Designing a nanobody against a bacterial glutaredoxin

The target was a bacterial glutaredoxin: MQVLSYGTSWCAQTQLLRRLLDRLGVPYRYVDLETHPEVHPTLRFLTGGRLSHPVVYVGGEVLVEPTPAELERALWRRGYLWW

The starting nanobody, numbered sequentially along its chain, was: QVQLQESGGGLVMTGGSLRLSCAVSGRTDSIISMAWFRQAPGKEREFVSGMFWSTGKTYSADSVKDRFTISRDKTKNTVYLQMNSLKPEDTAVYYCAALVPADDVTSKYSGFILYWGQGTQVTVSS

Here is the predicted structure of the unmutated complex.
Amino acid sequence: MQVLSYGTSWCAQTQLLRRLLDRLGVPYRYVDLETHPEVHPTLRFLTGGRLSHPVVYVGGEVLVEPTPAELERALWRRGYLWW
Amino acid sequence: QVQLQESGGGLVMTGGSLRLSCAVSGRTDSIISMAWFRQAPGKEREFVSGMFWSTGKTYSADSVKDRFTISRDKTKNTVYLQMNSLKPEDTAVYYCAALVPADDVTSKYSGFILYWGQGTQVTVSS
Repeated sequence: MQVLSYGTSWCAQTQLLRRLLDRLGVPYRYVDLETHPEVHPTLRFLTGGRLSHPVVYVGGEVLVEPTPAELERALWRRGYLWW
Repeated sequence: QVQLQESGGGLVMTGGSLRLSCAVSGRTDSIISMAWFRQAPGKEREFVSGMFWSTGKTYSADSVKDRFTISRDKTKNTVYLQMNSLKPEDTAVYYCAALVPADDVTSKYSGFILYWGQGTQVTVSS
């Protein structure tokens, strides 16, 4: 399943994680929370009601506001990176 | 398909305790997260406490985080909500919910499907 990246265009952390995915060559789908309000209930479920972002779904694992290192480790753990 | 059945609700005095249970059946191997929500009469449904299924990591709303604890029994596919130090404002219908990845056929952007139980009433009296 493709990686899902949830965030906003004005959030630097969202864009930082997108650049990391691009640099690592990992295909992903970006979902902007401002243009896709239909996903807000899902994000509220995952974030404890606050609609926190960025949120990244990595093949069965959900990362809430991950650091680049946490995202890279999850990608490795879930089999999206070669080694 | 995921089916959720809540139990354990009832009447309790202020300061009391109650434990809710949620039996989970169906395709439980795809669940990403389980959570409890509640809805008081005339109010919006609000998040209470949740758990990521694979890691067991929990997260709770600030209003309950020092009083309510979500837990699970993996062998019984059951999720619990231990509610302590109950207050009249905790009076609500409590719902168990599950978040499951969506099939690409059913959703392009949401990525997930929410399943809800039928709810169990909790009433806290003075």

Every structure and every effect on binding described here was computed, and none was measured.

The first trial made the mutations S110D+L114I in the nanobody's CDR3. S110 had formed a backbone hydrogen bond to the target's Y6, and L114 had rested against the target's F45. Predicted binding was stronger, and this design became the template, the best so far and the basis for further mutations. D110 only grazed the target's E38, V39 and T42, while I114 kept F45 and added P41. The branched isoleucine may have fitted this helix better, though either mutation could have been responsible.

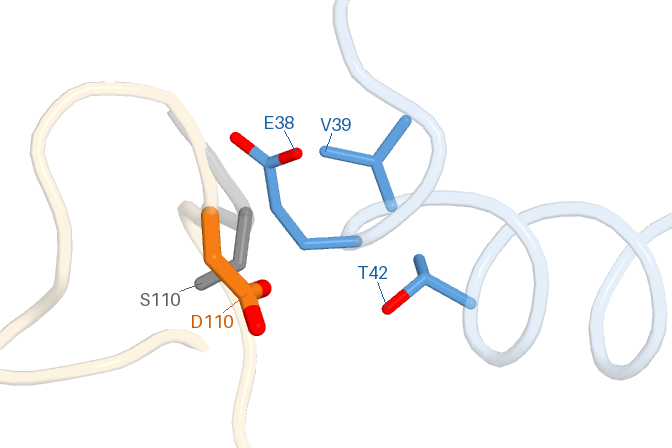
S110D near the target's E38, V39 and T42, with the old side chain gray, the new one orange and target residues blue. In every panel, a dashed line is a polar contact in that particular model; a bond that most other predictions lack is treated as absent in the text.

Trial 2 was S33L+F52Y+Y59H. In CDR1, S33 had touched the target's F45. In CDR2, F52 had lain against the target's L46 and V62, while Y59 had hydrogen-bonded to the F45 backbone and contacted L46 and G48. The modelled interaction got much weaker. L33 kept F45 and Y52 bonded to the L46 backbone, but H59 merely brushed T47 and G48. Histidine was probably too short to replace the tyrosine.

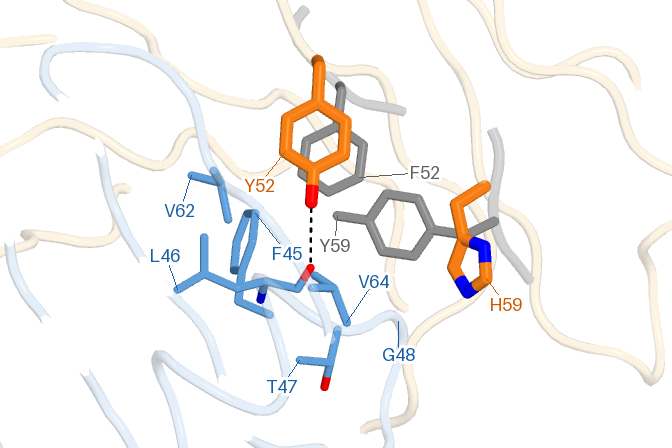
F52Y and Y59H beside the target's F45, L46, T47, G48 and V62.

Trial 3 introduced I32V+M34V+G111P. I32, in CDR1, had contacted the target's G60, M34 had skimmed F45, and G111, in CDR3, had hardly reached M1, L4 and Y6. Predicted binding strengthened, making this the new template. V32 now met the target's Y57, V34 stayed marginal, and P111 settled against M1 and L4. Proline plausibly stiffened the loop while adding nonpolar surface, but its share of the gain was not isolated.

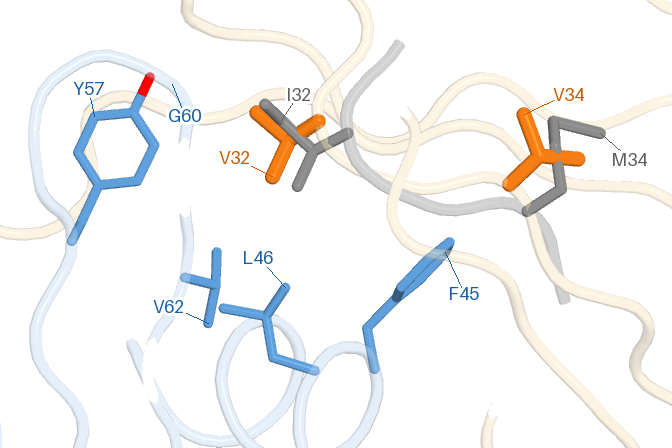
I32V and M34V near the target's F45, Y57 and G60.

In trial 4, Y59S+A97R+I114V changed three residues that all touched the target's F45, with A97 doing so from the base of CDR3. Predicted binding was far weaker, and no reliable pose emerged. Serine lacked tyrosine's reach, and a long, charged arginine may have crowded the phenylalanine ring.

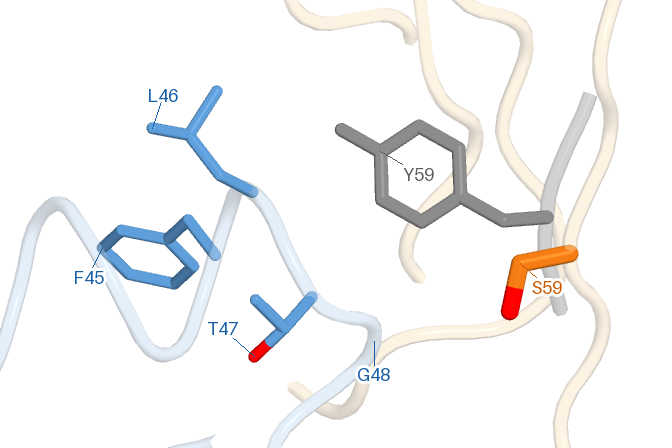
Y59S beside the target's F45, L46, T47 and G48.

Trial 5, S33R+Y59L, again altered two neighbors of the target's F45. The modelled interaction weakened sharply. R33 hydrogen-bonded to the backbone of the target's F45 and L46, but L59 retained only G48, and the nanobody's F52 lost L46 and V62. The new bonds apparently could not make up for the lost packing and tyrosine bond.

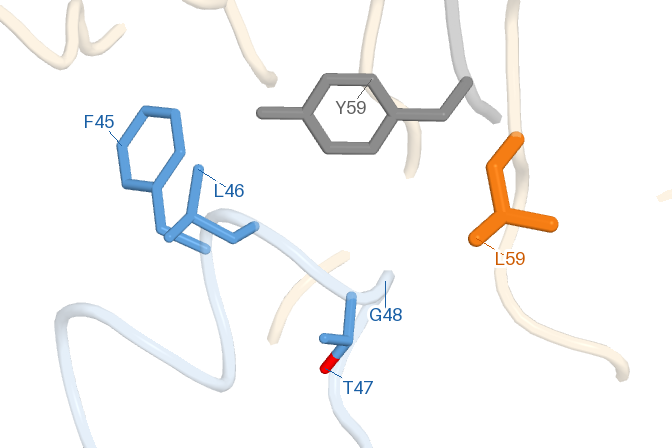
Y59L with the target's F45, L46, T47 and G48.

Trial 6 combined Y59K+L99R+Y109F. Y59 had held the target's F45 to G48 stretch, while in CDR3, L99 had covered the target's T42, F45 and L46, and Y109 had lain along R29, V31 and H36. Predicted binding became much weaker, with no dependable placement of the nanobody. Two positive charges beside a largely nonpolar patch seemed a likelier cause than the loss of Y109's hydroxyl.

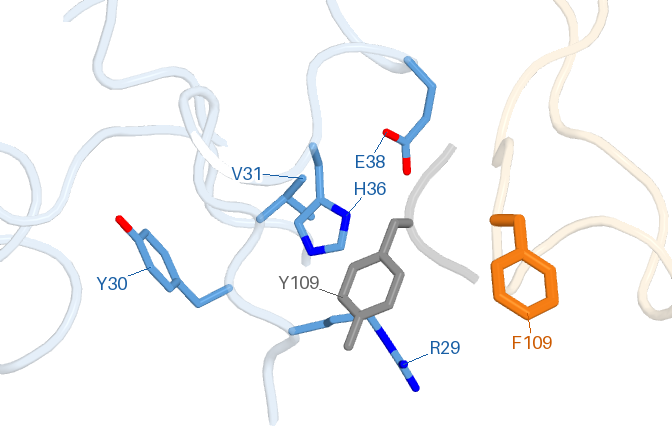
Y109F, laid onto the template's pose, near the target's R29, V31 and H36.

Next, trial 7 made S54A+A97L+A98S. S54, in CDR2, had grazed the target's G60 and E61, A97 had contacted F45, and A98 had scarcely reached it. Predicted binding was essentially unchanged, so the template stayed. L97 still met F45, the other two remained peripheral, and the nanobody's L99 lost L46. Position 97 seemed to have room for a larger nonpolar group, without evident benefit.

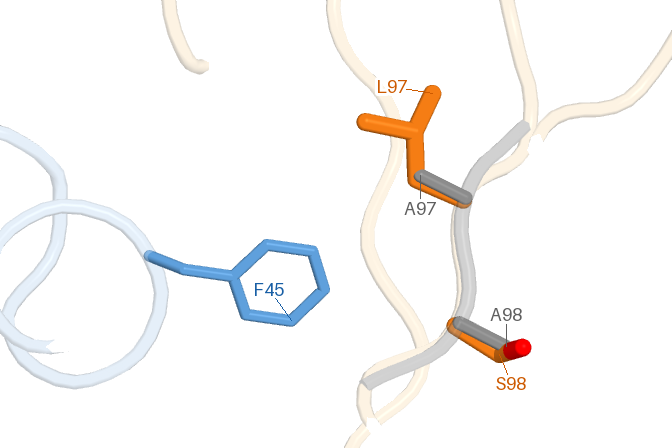
A97L and A98S next to the target's F45.

Trial 8 was L99I+Y109L+D110G. L99 and Y109 had the contacts just described, and in this template D110 had touched the target's V39 and hydrogen-bonded to T42. The modelled interaction got weaker. I99 preserved all of leucine's contacts, but L109 lost the target's R29 and G110 kept only a faint touch on V39. Losing the T42 bond and loosening the loop with glycine offered a plausible explanation.

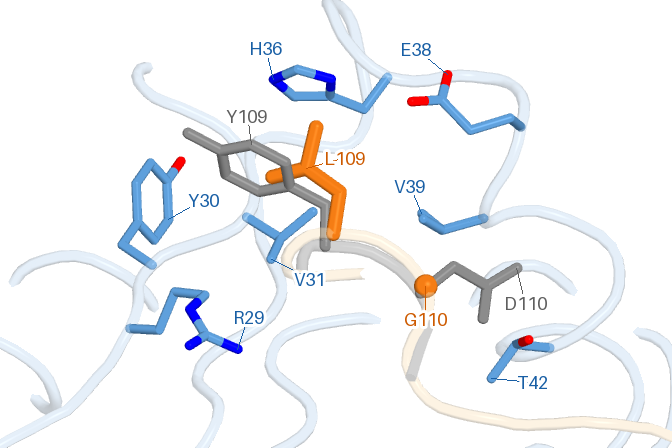
Y109L and D110G among the target's R29, V31, H36, V39 and T42.

Trial 9, F52T+Y59F, changed both CDR2 rings around the target's L46, with F52 also having reached V62 and Y59 the F45 backbone. Predicted binding was far weaker. T52 made no lasting contact and F59 only skimmed L46 and G48, a loss not offset by a new salt bridge from the nanobody's D62 to the target's R50. Phenylalanine lacks only tyrosine's hydroxyl, so that group may have held the ring in place, although F52T clouded the comparison.

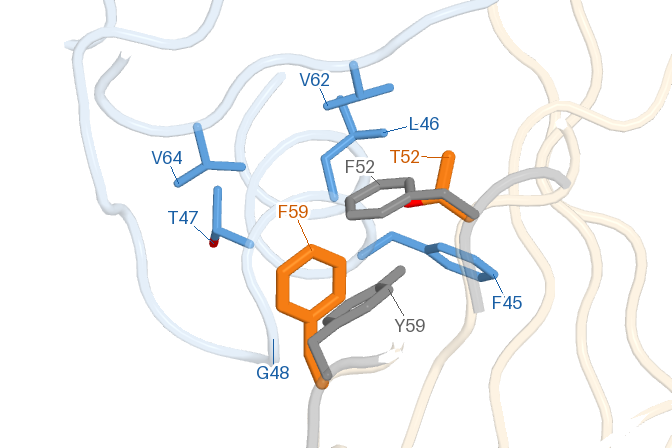
Y59F and F52T beside the target's F45, L46, G48 and V62.

Trial 10 tested K108A+Y109R in CDR3. K108 had pressed against the target's R29, positive charge beside positive charge, and Y109 had spanned R29, V31 and H36. The modelled interaction stayed about the same. A108 made a backbone hydrogen bond to R29, which R109 hardly touched, and the nanobody's D103 and V105 bonded to the target's Q2. Relieved repulsion and new backbone bonds may have balanced the lost packing.

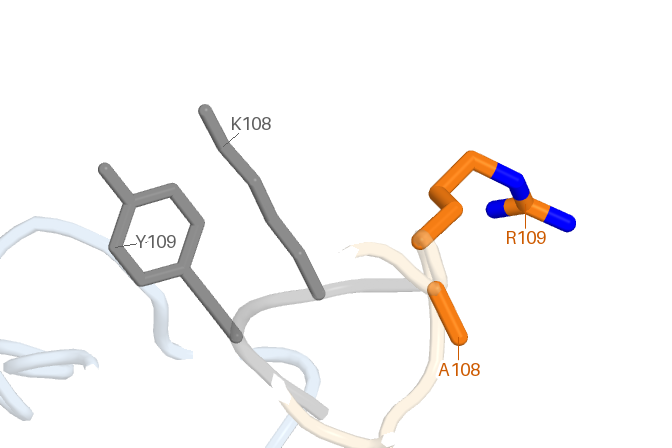
Y109R and K108A, with the template laid onto the new pose and no target residue close enough to be drawn.

Trial 11 made S33R+Y59L+P101N, changing the two neighbors of the target's F45 along with CDR3's P101, which had touched the target's M1. Predicted binding was much weaker. N101 hydrogen-bonded to the target's Y57 and R33 to the L46 backbone, while L59 contacted T47 and G48 without any bond to F45. As in trial 5, polar contacts elsewhere did not appear to replace the tyrosine.

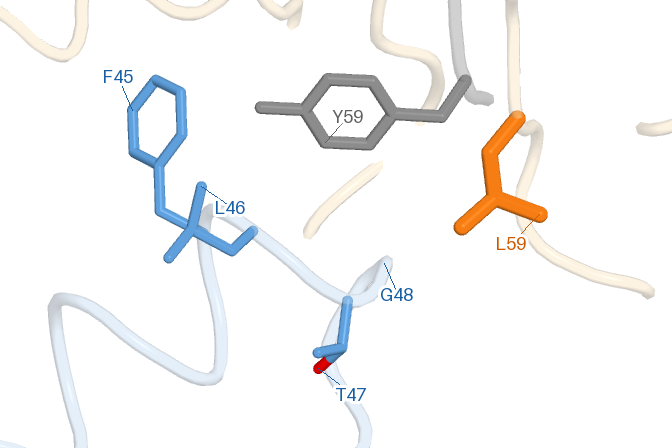
Y59L against the target's F45, L46, T47 and G48.

Trial 12 brought Y59E+Y109K+F112D. Y59 and Y109 had held their usual sites, and F112, in CDR3, had nestled among the target's L4, T42 and Y57. The modelled interaction became far weaker, and the pose was uncertain. Swapping three aromatic rings for charges probably removed packing and added the cost of taking charged groups out of water.

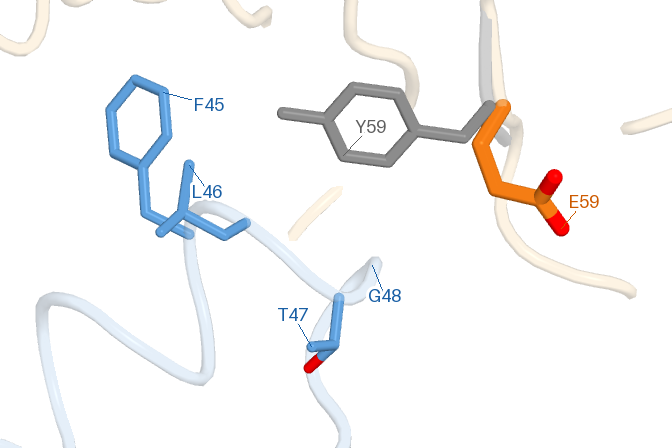
Y59E, laid onto the template's pose, beside the target's F45, L46, T47 and G48.

Trial 13 was S33A+F52Y+P101L, at residues that had touched the target's F45, its L46 and V62, and its M1, respectively. Predicted binding grew stronger, and this became the template. A33 and L101 kept the same partners, while Y52 preserved phenylalanine's packing and added a hydrogen bond to the L46 backbone. That bond was a likely contributor, though not tested alone. F52Y had also appeared in trial 2, which suggested that the loss there came from the other mutations.

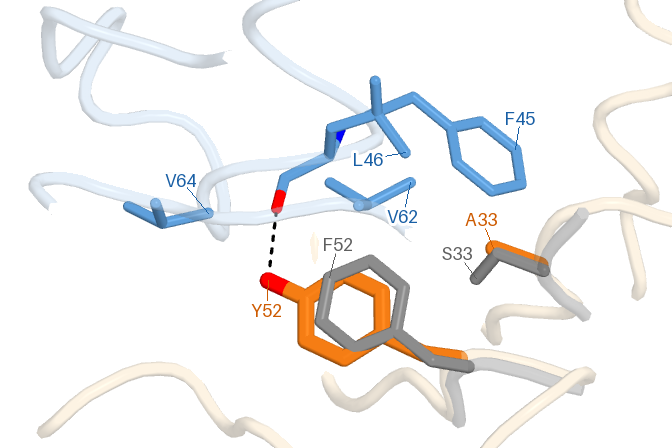
F52Y and S33A with the target's F45, L46 and V62.

In trial 14, A33F+Y59T+Y109I replaced two residues contacting the target's F45 and the tyrosine lying along R29, V31 and H36. The modelled interaction got much weaker. F33 reached both F45 and L46, and I109 kept V31 and H36, but T59 had no stable contact. Threonine offered a hydroxyl, presumably on too short a side chain.

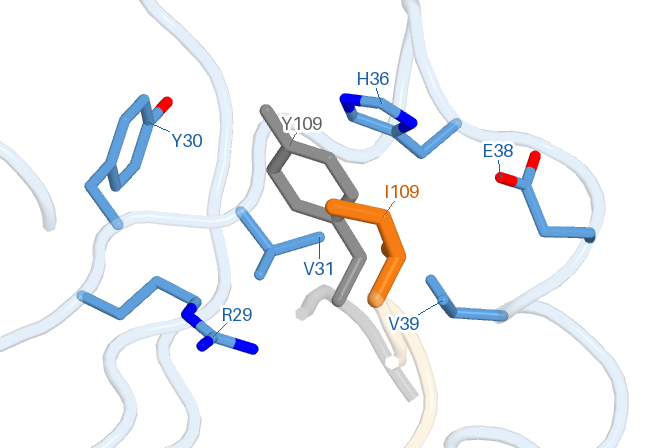
Y109I near the target's R29, V31 and H36.

Trial 15 introduced S54R+L101F+Y109D. In this template S54 had hydrogen-bonded to the backbone of the target's G60, L101 had touched M1, and Y109 had kept its site by H36. Predicted binding hardly changed. F101 moved to the target's Q2 and Y57, and D109 hydrogen-bonded to H36, but R54 sat near the like-charged R78 and D109 near the like-charged E38. Gains and repulsions may have cancelled.

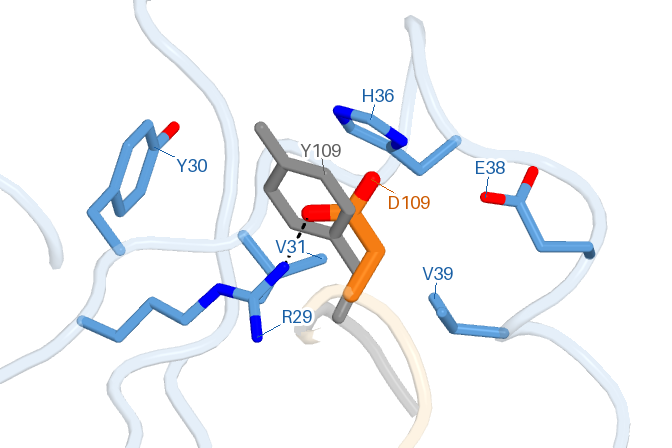
Y109D near the target's V31, H36 and E38.

Trial 16 made L99I+F112L+I114E. All three CDR3 residues had faced the target's helix, L99 at T42, F45 and L46, I114 at P41 and F45, and F112 at T42, besides the strand residues L4 and Y57. The modelled interaction held roughly level. I99 kept T42 and F45, L112 contacted L4, Y6 and T42, and E114 kept P41 and bonded to the T42 backbone. Nonpolar character at 99 and 112 seemed to matter more than exact shape.

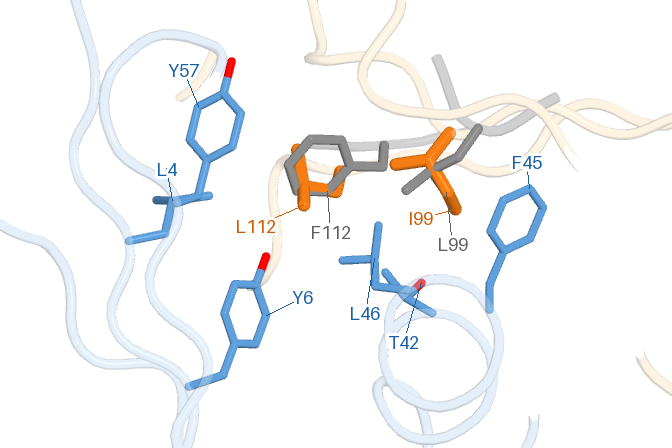
F112L and L99I among the target's L4, Y6, T42, F45 and Y57.

Trial 17 paired L101I+K108E. L101 had contacted the target's M1, and K108 had lain against R29 with a backbone hydrogen bond. Predicted binding was about the same. I101 shifted to the target's Y57, and E108 formed a salt bridge with R29. The bridge brought no evident gain, perhaps because water competes well for exposed charges.

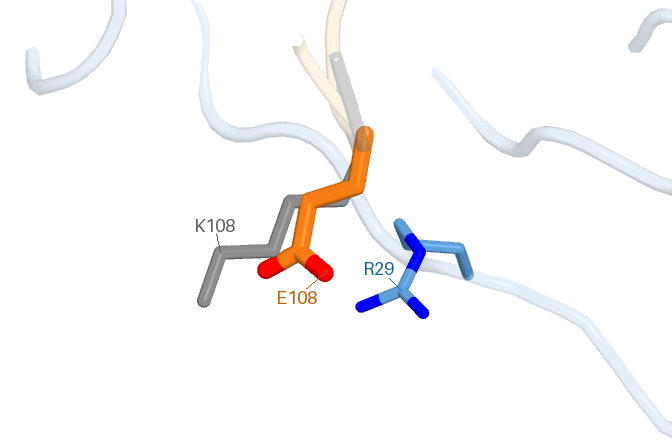
K108E beside the target's R29.

Trial 18 was A33L+Y59Q+Y109R, revisiting the two contacts with the target's F45 and the tyrosine beside R29, V31 and H36. Much weaker binding was predicted. L33 covered F45 and L46, and R109 hydrogen-bonded to H36, but Q59 retained only G48. Since Y109R had been tolerated in trial 10, suspicion fell mainly on the loss of Y59, though bulk at 33 may have contributed.

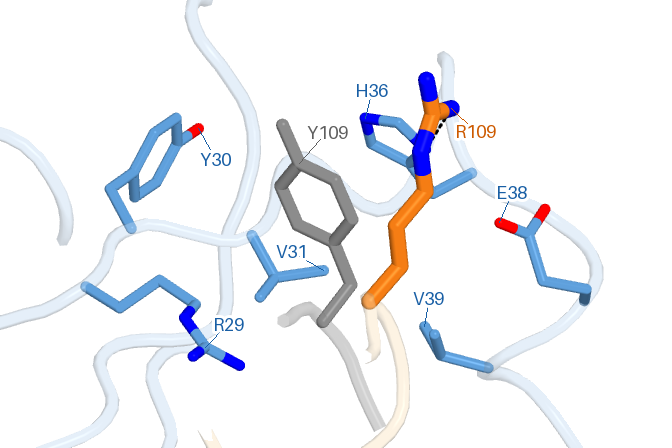
Y109R near the target's R29, V31 and H36.

Trial 19 combined Y52P+L101I+K108Y. Y52 had bonded to the backbone of the target's L46 and contacted L46 and V62, L101 had touched M1, and K108 had met R29. The modelled interaction weakened greatly. I101 reached the target's Y57 and Y108 hydrogen-bonded to R29, but P52 lost steady contact, and the nanobody's S54 and T55 let go of G60 and E61. With L101I tolerated in trial 17, proline's disruption of CDR2 was the likeliest cause.

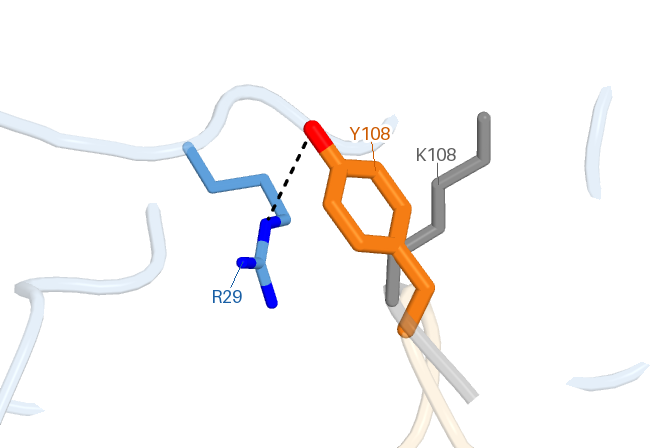
K108Y beside the target's R29.

The best design was that of trial 13, carrying I32V+S33A+M34V+F52Y+P101L+S110D+G111P+L114I. Its interface was confidently modelled, and its predicted binding was far stronger than at the start.

Its sequence was: QVQLQESGGGLVMTGGSLRLSCAVSGRTDSIVAVAWFRQAPGKEREFVSGMYWSTGKTYSADSVKDRFTISRDKTKNTVYLQMNSLKPEDTAVYYCAALVLADDVTSKYDPFIIYWGQGTQVTVSS

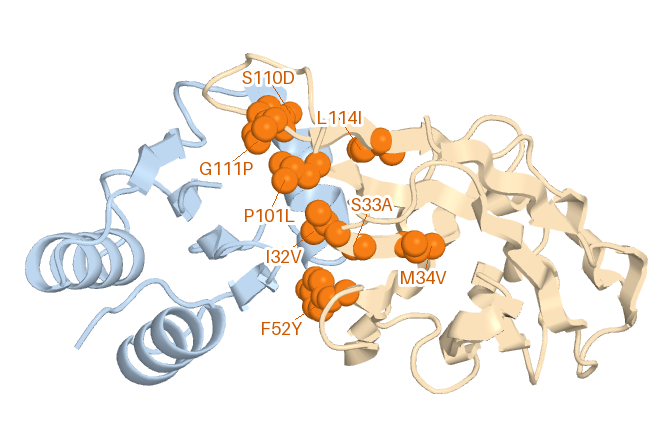
The final complex, with the target pale blue, the nanobody pale orange and the side chains that differ from the start as orange spheres.

Overall, the predictions favored a nonpolar cradle for the target's F45, formed by the nanobody's A33, A35, F37, A97, L99 and I114, with tyrosines at 52 and 59 that packed on the target while bonding to the backbone of its L46 and F45. Every design lacking Y59 had much weaker predicted binding, although each also carried other mutations. In CDR3 they favored leucine or isoleucine at 99, phenylalanine or leucine at 112 against the target's L4 and T42, and the template's D110 and P111, facing T42 and L4.

The nanobody's positions 54, 101, 108 and 109 were more forgiving, and extra polar bonds there brought no net predicted gain. The predictions argued against replacing Y59 or removing the ring at 52 and, less firmly, against charges at 97, 99 or 112, bulky residues at 33 and glycine at 110.